# Substitutions in a nanobody against a restriction endonuclease S subunit

The target is restriction endonuclease subunit S from Methanosphaera, possibly a single domain of it.

Target sequence: MTYKKLSEVADIYTGIRTPRYMSDESQNTEKIISNKIADNKLHYETIKVDDNIDKKYYSKKDDIIIHLLNTTQIHMLTEENILIPFNYAIIRPKNVNAQYIYHILKSNQFNHVKKRINEGTQLKVLKVSHLKDIKIKIISPESQEKYGHLLNLVDKHIQTKEKQLKTEYEYKNELIYELLGEKYVRL

Starting nanobody, numbered sequentially along the chain: EVQLVESGGGLVRAGGSLRLSCAASLRISKYSFYVMGWFRQDPGKEREFVAAIDLNSGYTSYPDSVKGRFTISKDNARNAVYLQMNNLKPEDTAVYYCAVSVFKDGSDDYYDYWGQGTQVTVSS

Predicted structure:
């Protein structure tokens, strides 16, 4: 095992500078990731664009994106050909298991390092140059695959528990209504 | 290259309100403004992050110490932001600095510029 800079195992850069390419009069439309995030899900919108856009700004399977201002928003992409706006860093894995890297990026240790890096920046905006220099542990390809798969299953289990908890809160609110009836609070 | 003009500081009683303004001007067209916001600093202490807004999306960020009391907003036509500070406390007394992160053409990183600062004093 060894430690490598994140830039040694992934291509890392910012997304597309959206205002430069938009044109209300163009007939060309592109699907782009919106900055609106609800329930930890990405939202999409359609924009009209005028110029040829470099292919690197379009999503590929297994891309990982991190929001540069709200750095807890980390997403692994499964859809291709979606524009990624410059609010995000794009982390495109090279010769490394993408799910392994994804879970490291979401880990408590990585979150701690992100916070320390951001203490040295204005406005708490994560810089791609700082992200590139973070060192991570690189293990055998076989272990990366096994651990990435295991951690995905753990994530699915956690998501199921979160959904169950949300349902319990909804049940509690319905029970209050059943016990007290309508209009139990007034202005 | 980037100039920041701050205004709105002053003296206010605890529980009162102030509104800070910051306008950015750019002499070279190769920059894109990305994030604007505010830091504050007491003498002899490190600067403390106060608020930021993504100028393209309107996404905002605040530390817990000011969340619910301070609101940042933008005016993209003027490349300006405003900080509405409500329910001010003596511990909010500081020099407040406007800052901007700009995306230079051809770069994957952002460059930061500071304002000169404006004094906010909250009396008991």
């Amino acid at each position: 095992m060894t430690y490598k800079k994140l830039s040694e195992v992934a291509d890392i850069y910012t997304g597309i500078r959206t205002p430069r390419y938009m044109s209300d009069e163009s007939q060309n439309t592109e699907k782009i990731i919106s900055n609106k995030i609800a329930d930890n899900k990405l939202h999409y919108e359609t924009i009209k664009v005028d110029d040829n856009i470099d292919k690197k700004y379009y999503s590929k399977k297994d891309d990982i994106i991190i929001h540069l201002l709200n750095t807890t928003q980390i997403h692994m992409l499964t859809e291709e050909n979606i524009l990624i706006p410059f609010n995000y860093a794009i982390i495109r894995p090279k010769n490394v298991n993408a799910q392994y890297i994804y879970h490291i990026l979401k880990s408590n240790q990585f979150n701690h390092v992100k916070k320390r890096i951001n203490e040295g920046t204005q406005l708490k905006v994560l810089k791609v140059s700082h992200l590139k220099d973070i060192k991570i542990k690189i293990i055998s390809p076989e272990s990366q695959e096994k651990y990435g798969h295991l951690l995905n299953l753990v994530d699915k289990h956690i998501q199921t528990k979160e959904k169950q908890l949300k349902t319990e809160y909804e049940y509690k609110n319905e029970l209050i209504y059943e016990l007290l009836g309508e209009k139990y609070v007034r202005l | 290259e980037v100039q920041l003009v701050e205004s709105g500081g002053g003296l206010v009683r605890a529980g009162g309100s102030l509104r800070l303004s910051c306008a950015a001007s750019l002499r070279i067209s190769k920059y894109s403004f990305y994030v604007m916001g505010w830091f504050r600093q007491d003498p002899g202490k490190e600067r403390e992050f106060v608020a930021a807004i993504d100028l393209n999306s309107g996404y905002t960020s605040y530390p817990d110490s000011v969340k619910g009391r301070f609101t940042i907003s933008k005016d993209n036509a003027r490349n300006a932001v405003y900080l509405q500070m409500n329910n001010l406390k003596p511990e909010d007394t500081a020099v407040y600095y406007c800052a901007v992160s700009v995306f230079k053409d051809g770069s994957d990183d952002y460059y930061d510029y500071w304002g000169q600062g404006t004094q906010v004093t909250v009396s008991s």

All structures and binding effects described here are inferred by computation, not observed in experiments.

## Design 1: G37W and D105Q

The binder's Gly37, in CDR1, grazes target Leu123, while Asp105 in CDR3 forms a salt bridge with target Arg20. If we introduce G37W and D105Q, we see looser predicted binding than for the starting design, which remains the incumbent. No reliable pose emerges. Crowding by the indole or loss of the charge pair could be responsible.

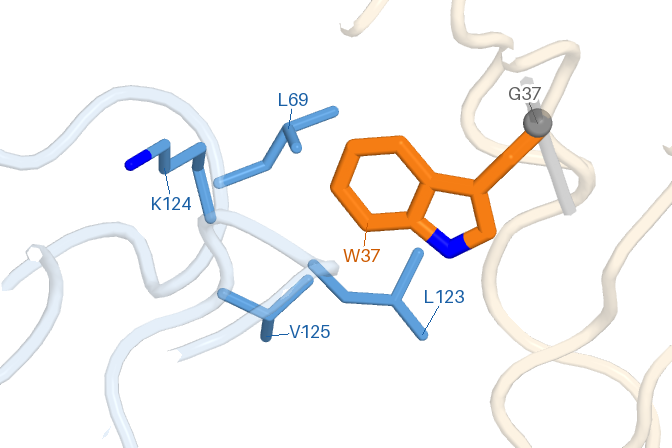
G37W near target Leu69 and Leu123 to Val125, with the old side chain gray, the new one orange and target residues blue. These views use one predicted model apiece and draw its polar contacts as dashes; a bond that most other predictions lack is treated as absent in the text.

## Design 2: D105L and D109A

D105L replaces the same partner of target Arg20. D109A removes a CDR3 carboxylate that hydrogen-bonds to target Ser129 and the backbone of Val128 and Ser129. The double mutant's predicted binding is diminished, and its placement is uncertain. Neither new side chain can make those polar contacts, though we cannot apportion the blame.

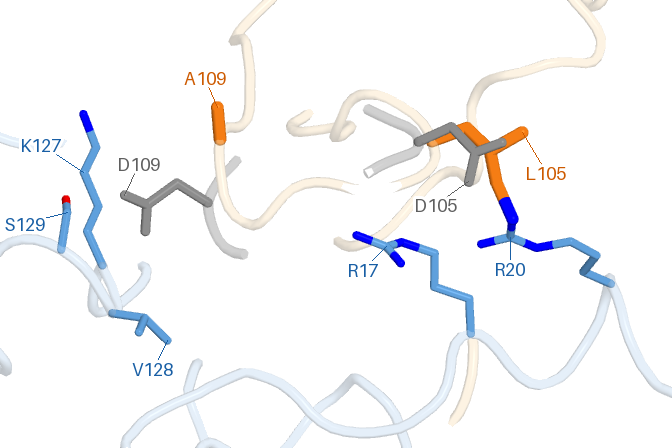
D105L and D109A with target Arg17, Arg20 and Lys127 to Ser129.

## Design 3: G106Y

The binder's Gly106, in CDR3, has no persistent contact with the target. For the G106Y variant, we'd expect weaker binding than the incumbent's. The complex is poorly defined, so contacts offer no explanation. The loop may need glycine's backbone freedom or lack room for a ring.

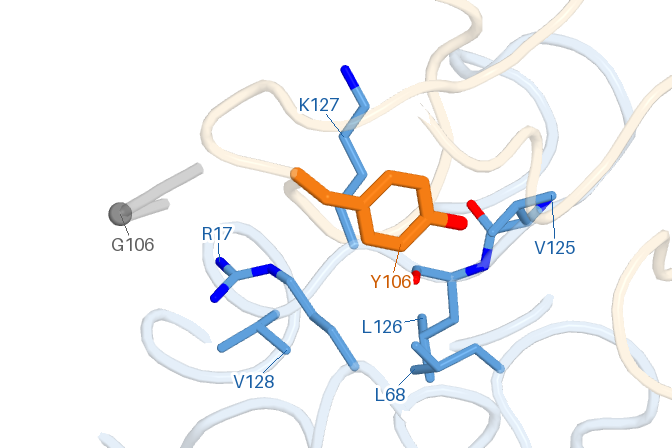
G106Y laid onto the earlier design's pose, with target Arg17, Leu68 and Val125 to Val128.

## Design 4: G37D and F103D

The binder's Gly37 lies at the edge of target Leu123, and its CDR3 Phe103 rests against target Thr14, Arg17 and Phe86. Predicted binding after G37D and F103D deteriorates, with no dependable pose. Both put a charge beside nonpolar surface, and either could be costly.

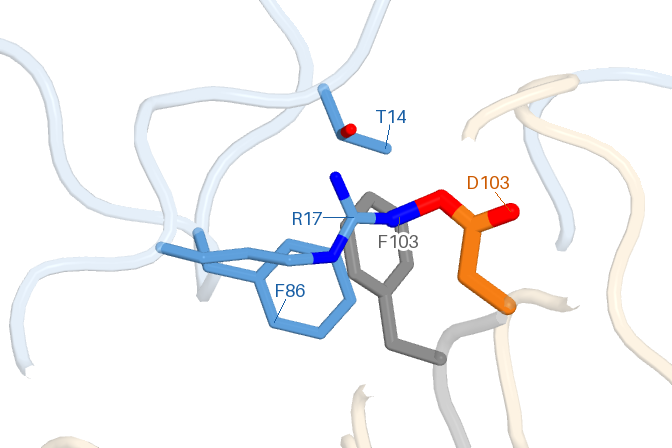
F103D with target Thr14, Arg17 and Phe86.

## Design 5: D54E

In CDR2, the binder's Asp54 hydrogen-bonds to target Asn87. If we introduce D54E, the prediction is tighter binding, and this becomes the incumbent. Glu54 now lies against target Leu69 in place of that bond. The extra methylene probably adds reach and nonpolar contact while retaining the charge.

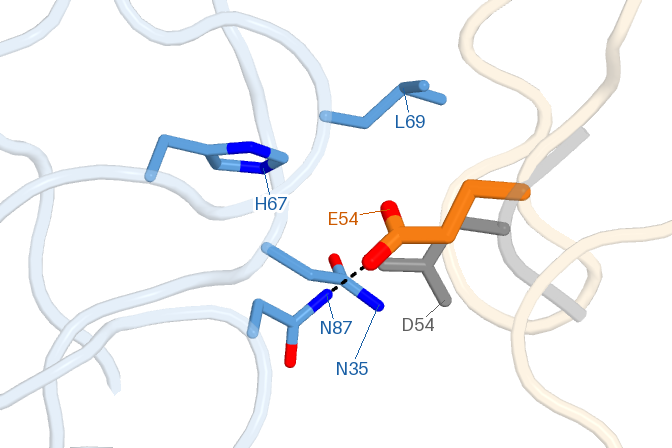
D54E with target Asn35, His67, Leu69 and Asn87.

## Design 6: D108N and Y110D

In the incumbent's CDR3, Asp108 hydrogen-bonds to target Thr14 and contacts Tyr13 and Val128. The binder's Tyr110 lies along target Val125 to Lys127, bonding to the Val125 backbone. Substituting D108N and Y110D greatly diminishes predicted binding, and the pose becomes unreliable. The lost charge at 108, the lost ring at 110, or both could explain it.

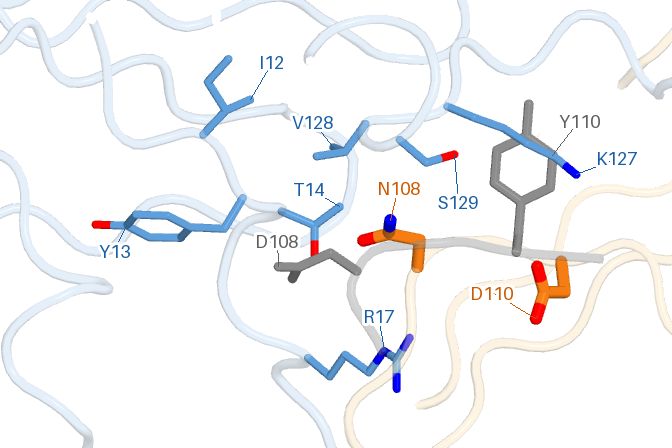
D108N and Y110D with target Ile12 to Thr14, Arg17 and Lys127 to Ser129.

## Design 7: E54R

The binder's Glu54 sits against target Leu69. For E54R, we'd expect much weaker binding than the incumbent's. The model finds no convincing arrangement of the pair. Since both acids are accommodated here, the likely problem is arginine's positive charge or its greater bulk.

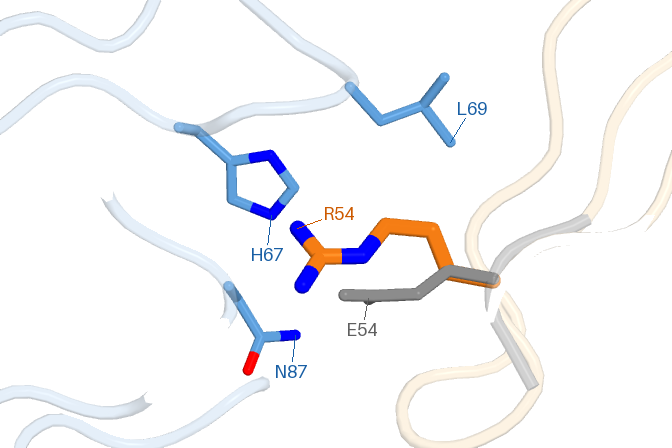
E54R laid onto the earlier design's pose, with target His67, Leu69 and Asn87.

## Design 8: S29H and S101A

The binder's Ser29, in CDR1, makes no lasting target contact, and Ser101 in CDR3 only brushes target Leu123 and Val125. Predicted binding after S29H and S101A improves, so both pass into the new incumbent. The contacts do not explain why: neither position gains any, and binder Phe103 leaves target Arg17. Alanine may suit its nonpolar neighbors better, but its effect is not isolated.

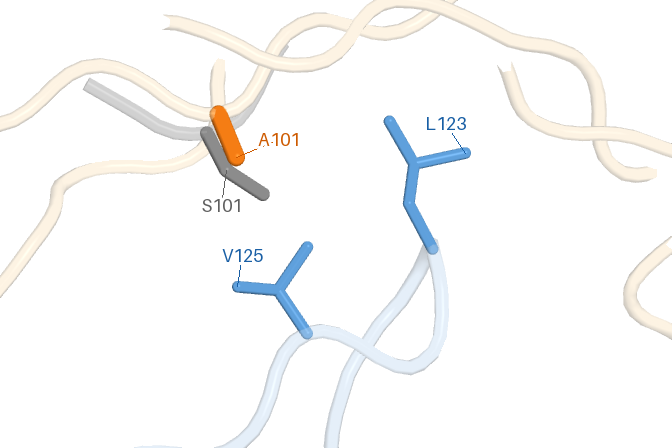
S101A with target Leu123 and Val125.

## Design 9: N56T

The binder's Asn56, in CDR2, is in marginal contact with target Asn35. If we introduce N56T, the modelled binding is looser. Thr56 does hydrogen-bond to Asn35, and binder Lys30 gains a salt bridge to target Glu45. However, binder Tyr59 leaves target Ile37 and binder Asp108 leaves target Tyr13, so the gains may come at the expense of the wider fit.

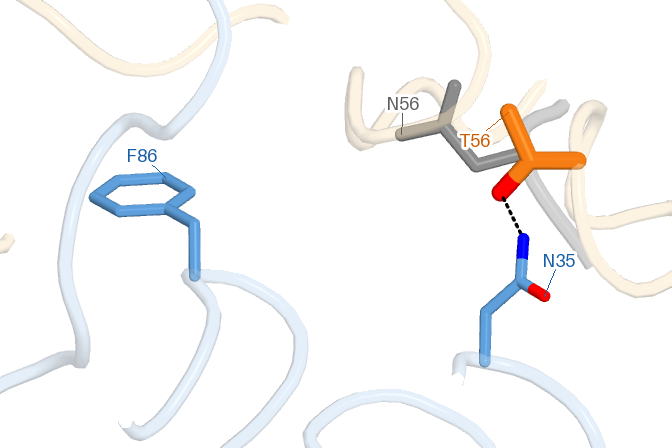
N56T with target Asn35 and Phe86.

## Design 10: D108Y

The binder's Asp108 contacts target Tyr13 and hydrogen-bonds to Thr14. The D108Y mutant's predicted binding is sharply diminished, and no trustworthy pose remains. A bulky, neutral ring probably cannot replace a compact carboxylate against this strand. Design 6 also lost this acid and fared poorly, albeit with a second substitution.

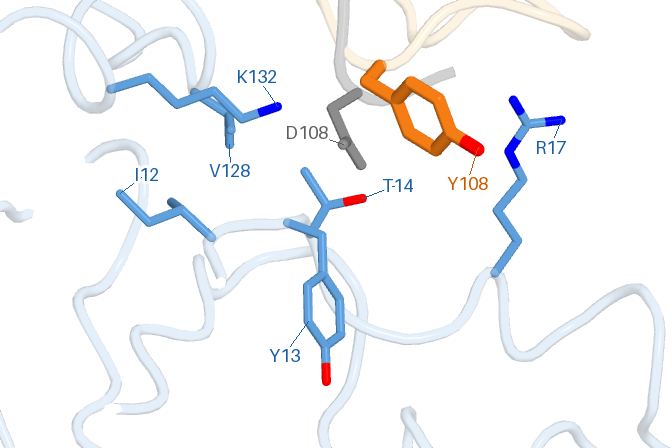
D108Y with target Ile12 to Thr14, Arg17, Val128 and Lys132.

## Design 11: D109Q

In the incumbent's model, binder Asp109 only skims target Ser129. For D109Q, we'd expect far weaker binding. Gln109 makes no sustained contact, and binder Phe103 shifts from target Leu68 to Val125. So faint a lost contact hardly explains the drop. The starting model offers a clue: there the short carboxylate bonds to the helical backbone at target Val128 and Ser129, which a longer, neutral amide may do poorly.

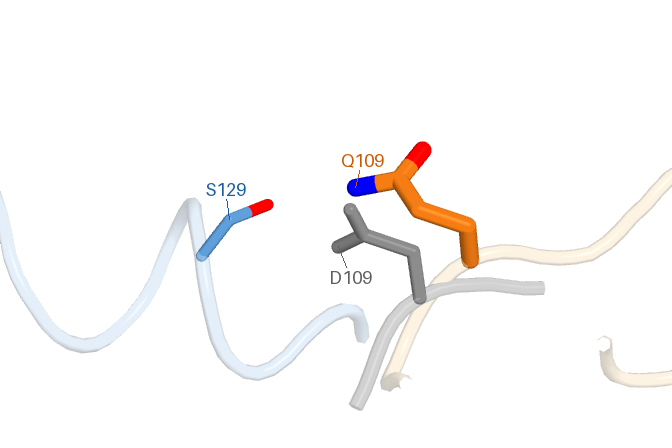
D109Q with target Ser129.

## Design 12: F33Y

The binder's Phe33, in CDR1, leans on target Phe86. Predicted binding after F33Y deteriorates. Tyr33 actually touches more, adding target Leu68 and Asn87, but in CDR3 Phe103 loses target Leu68, Ser107 its backbone bond to target Arg17, and Asp108 its contact with target Tyr13. The larger side chain may be displacing that loop.

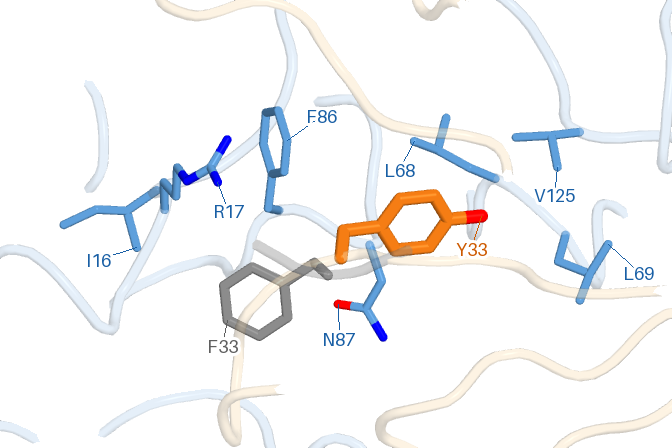
F33Y with target Ile16, Arg17, Leu68, Leu69, Phe86, Asn87 and Val125.

## Design 13: F33T and Y110Q

Binder Phe33 contacts target Phe86, while binder Tyr110 lies against target Val125 and Lys127 and hydrogen-bonds to both. If we introduce F33T and Y110Q, we see much looser predicted binding. The pose shifts, leaving Thr33 grazing target Leu69 and Asn87, and Gln110 grazing target Gln122 and Leu123. Losing the tyrosine anchor is a plausible cause, though the effects are entangled.

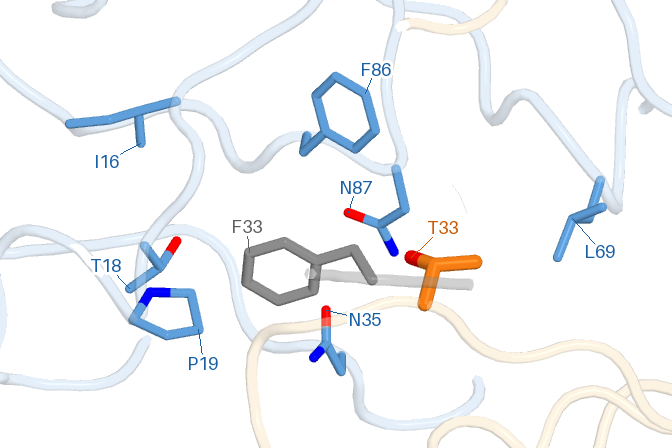
F33T with target Ile16, Thr18, Pro19, Asn35, Leu69, Phe86 and Asn87.

## Design 14: F33Q and Y110A

F33Q and Y110A replace the same binder rings, one beside target Phe86 and the other along Val125 and Lys127. This mutant's predicted binding is greatly diminished. Gln33 scarcely reaches Phe86, and Ala110 keeps only its main-chain bond to Lys127. That bond alone seems insufficient, although position 33 may share the blame.

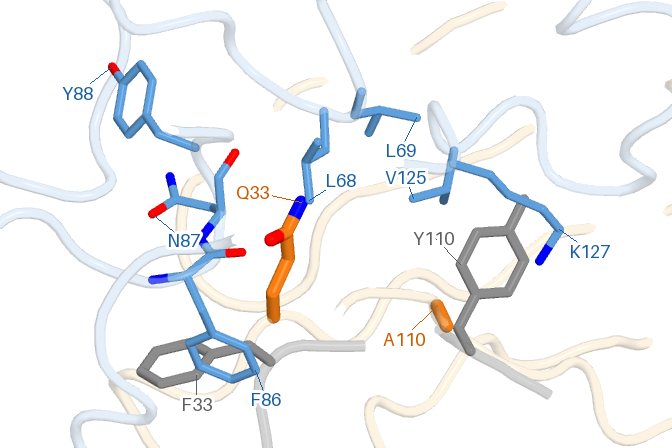
F33Q and Y110A with target Leu68, Leu69, Phe86 to Tyr88, Val125 and Lys127.

## Design 15: Y110F

Y110F keeps the binder's ring beside target Val125 and Lys127 but removes the hydroxyl that bonds to the Val125 backbone. For this variant, we'd expect far weaker binding than the incumbent's. The pose can no longer be assigned reliably. This single substitution suggests that the hydroxyl itself matters, consistent with every double mutant that removed Tyr110.

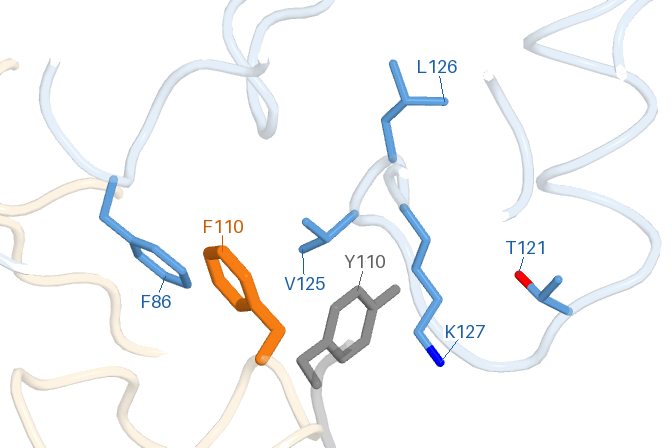
Y110F with target Phe86, Thr121 and Val125 to Lys127.

## Design 16: Y59H

The binder's Tyr59, in CDR2, covers target Ile37, Leu69 and Asn70 and hydrogen-bonds to Asn70. Predicted binding after Y59H deteriorates. His59 keeps Ile37 and meets target His67 but loses Leu69 and Asn70, while binder Tyr110 loses its bond to target Lys127. The imidazole is probably too short to span tyrosine's site.

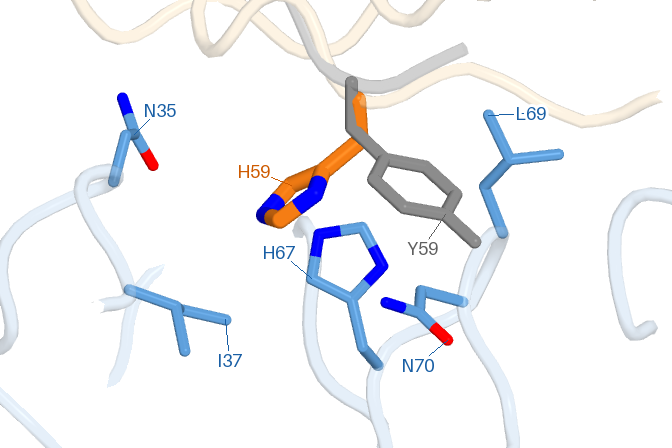
Y59H with target Asn35, Ile37, His67, Leu69 and Asn70.

## Design 17: F103H

The incumbent's Phe103 nestles against target Leu68 and Phe86. If we introduce F103H, the computed binding is much looser. His103 moves to target Arg17, bonding to it through the main chain, and binder Tyr110 loses its bond to target Val125. A polar ring apparently serves this hydrophobic patch poorly, which also fits the aspartate in design 4.

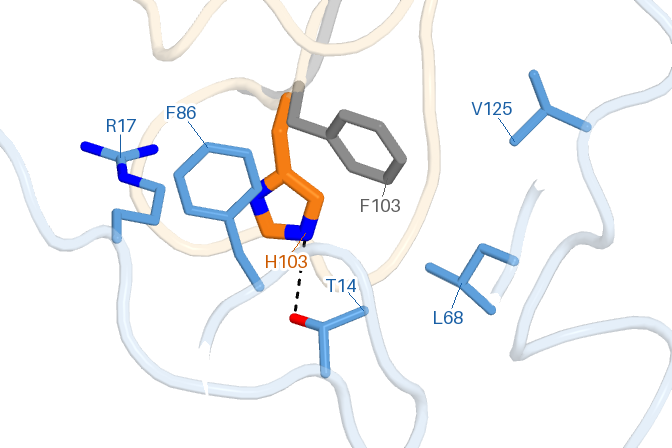
F103H with target Thr14, Arg17, Leu68, Phe86 and Val125.

## Design 18: F33P

F33P exchanges the binder ring that touches target Phe86 for a residue that constrains the backbone. The mutant's predicted binding is enhanced, making it the incumbent. Pro33 has no stable target contact, and binder Phe103 gives up target Leu68. However, binder Ser32 and the backbones of Ile28 and His29 now hydrogen-bond to target Arg20. Proline probably reshapes CDR1 to present these groups, so loop conformation may matter more here than a ring.

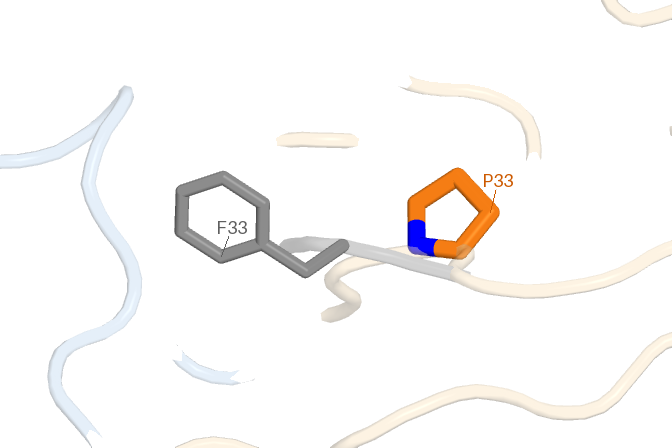
F33P, with the old binder laid onto the new pose and no target residue close enough to draw.

## What the predictions favor

Design 18 is the best overall, carrying S29H, F33P, D54E and S101A. Its interface is modelled with confidence, and its predicted binding is far stronger than the starting design's.

Final sequence: EVQLVESGGGLVRAGGSLRLSCAASLRIHKYSPYVMGWFRQDPGKEREFVAAIELNSGYTSYPDSVKGRFTISKDNARNAVYLQMNNLKPEDTAVYYCAVAVFKDGSDDYYDYWGQGTQVTVSS

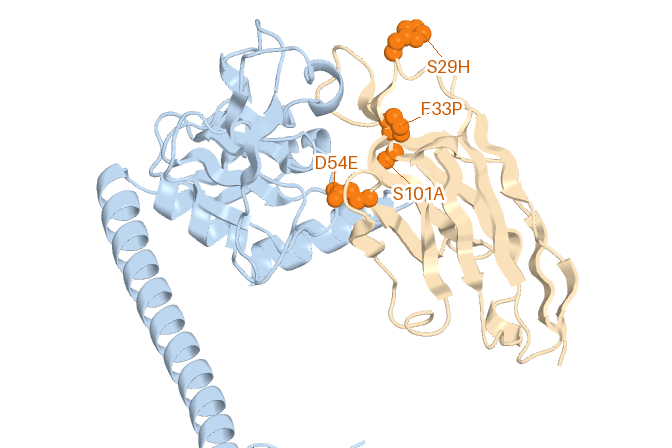
The final complex, target pale blue and binder pale orange, with side chains that differ from the start as orange spheres.

In CDR3, the predictions favor tyrosine at 110, with its hydroxyl on the target's Val125 backbone, and a hydrophobic ring at 103 against target Phe86. They also favor short acids: Asp108 beside target Tyr13 and Asp109 at target Val128 and Ser129. Asp105 pairs with target Arg20, though it was never changed alone.

In CDR2, the preference is for glutamate at 54, which in the final model hydrogen-bonds to target His67 and Asn87, asparagine at 56, and tyrosine at 59 across target Leu69 and Asn70. In CDR1, proline at 33 appears to help the loop engage target Arg20. The binder's Tyr34, Val35, Phe49 and Ala99 supply nonpolar contact around target Leu68, Leu123 and Val125, but these went untested.

The predictions disfavor arginine at binder position 54, tyrosine at 33, 106 or 108, polar residues at 103, and any tested replacement of Asp109 or Tyr110. An added local contact is not enough when the rest of the interface loosens to accommodate it.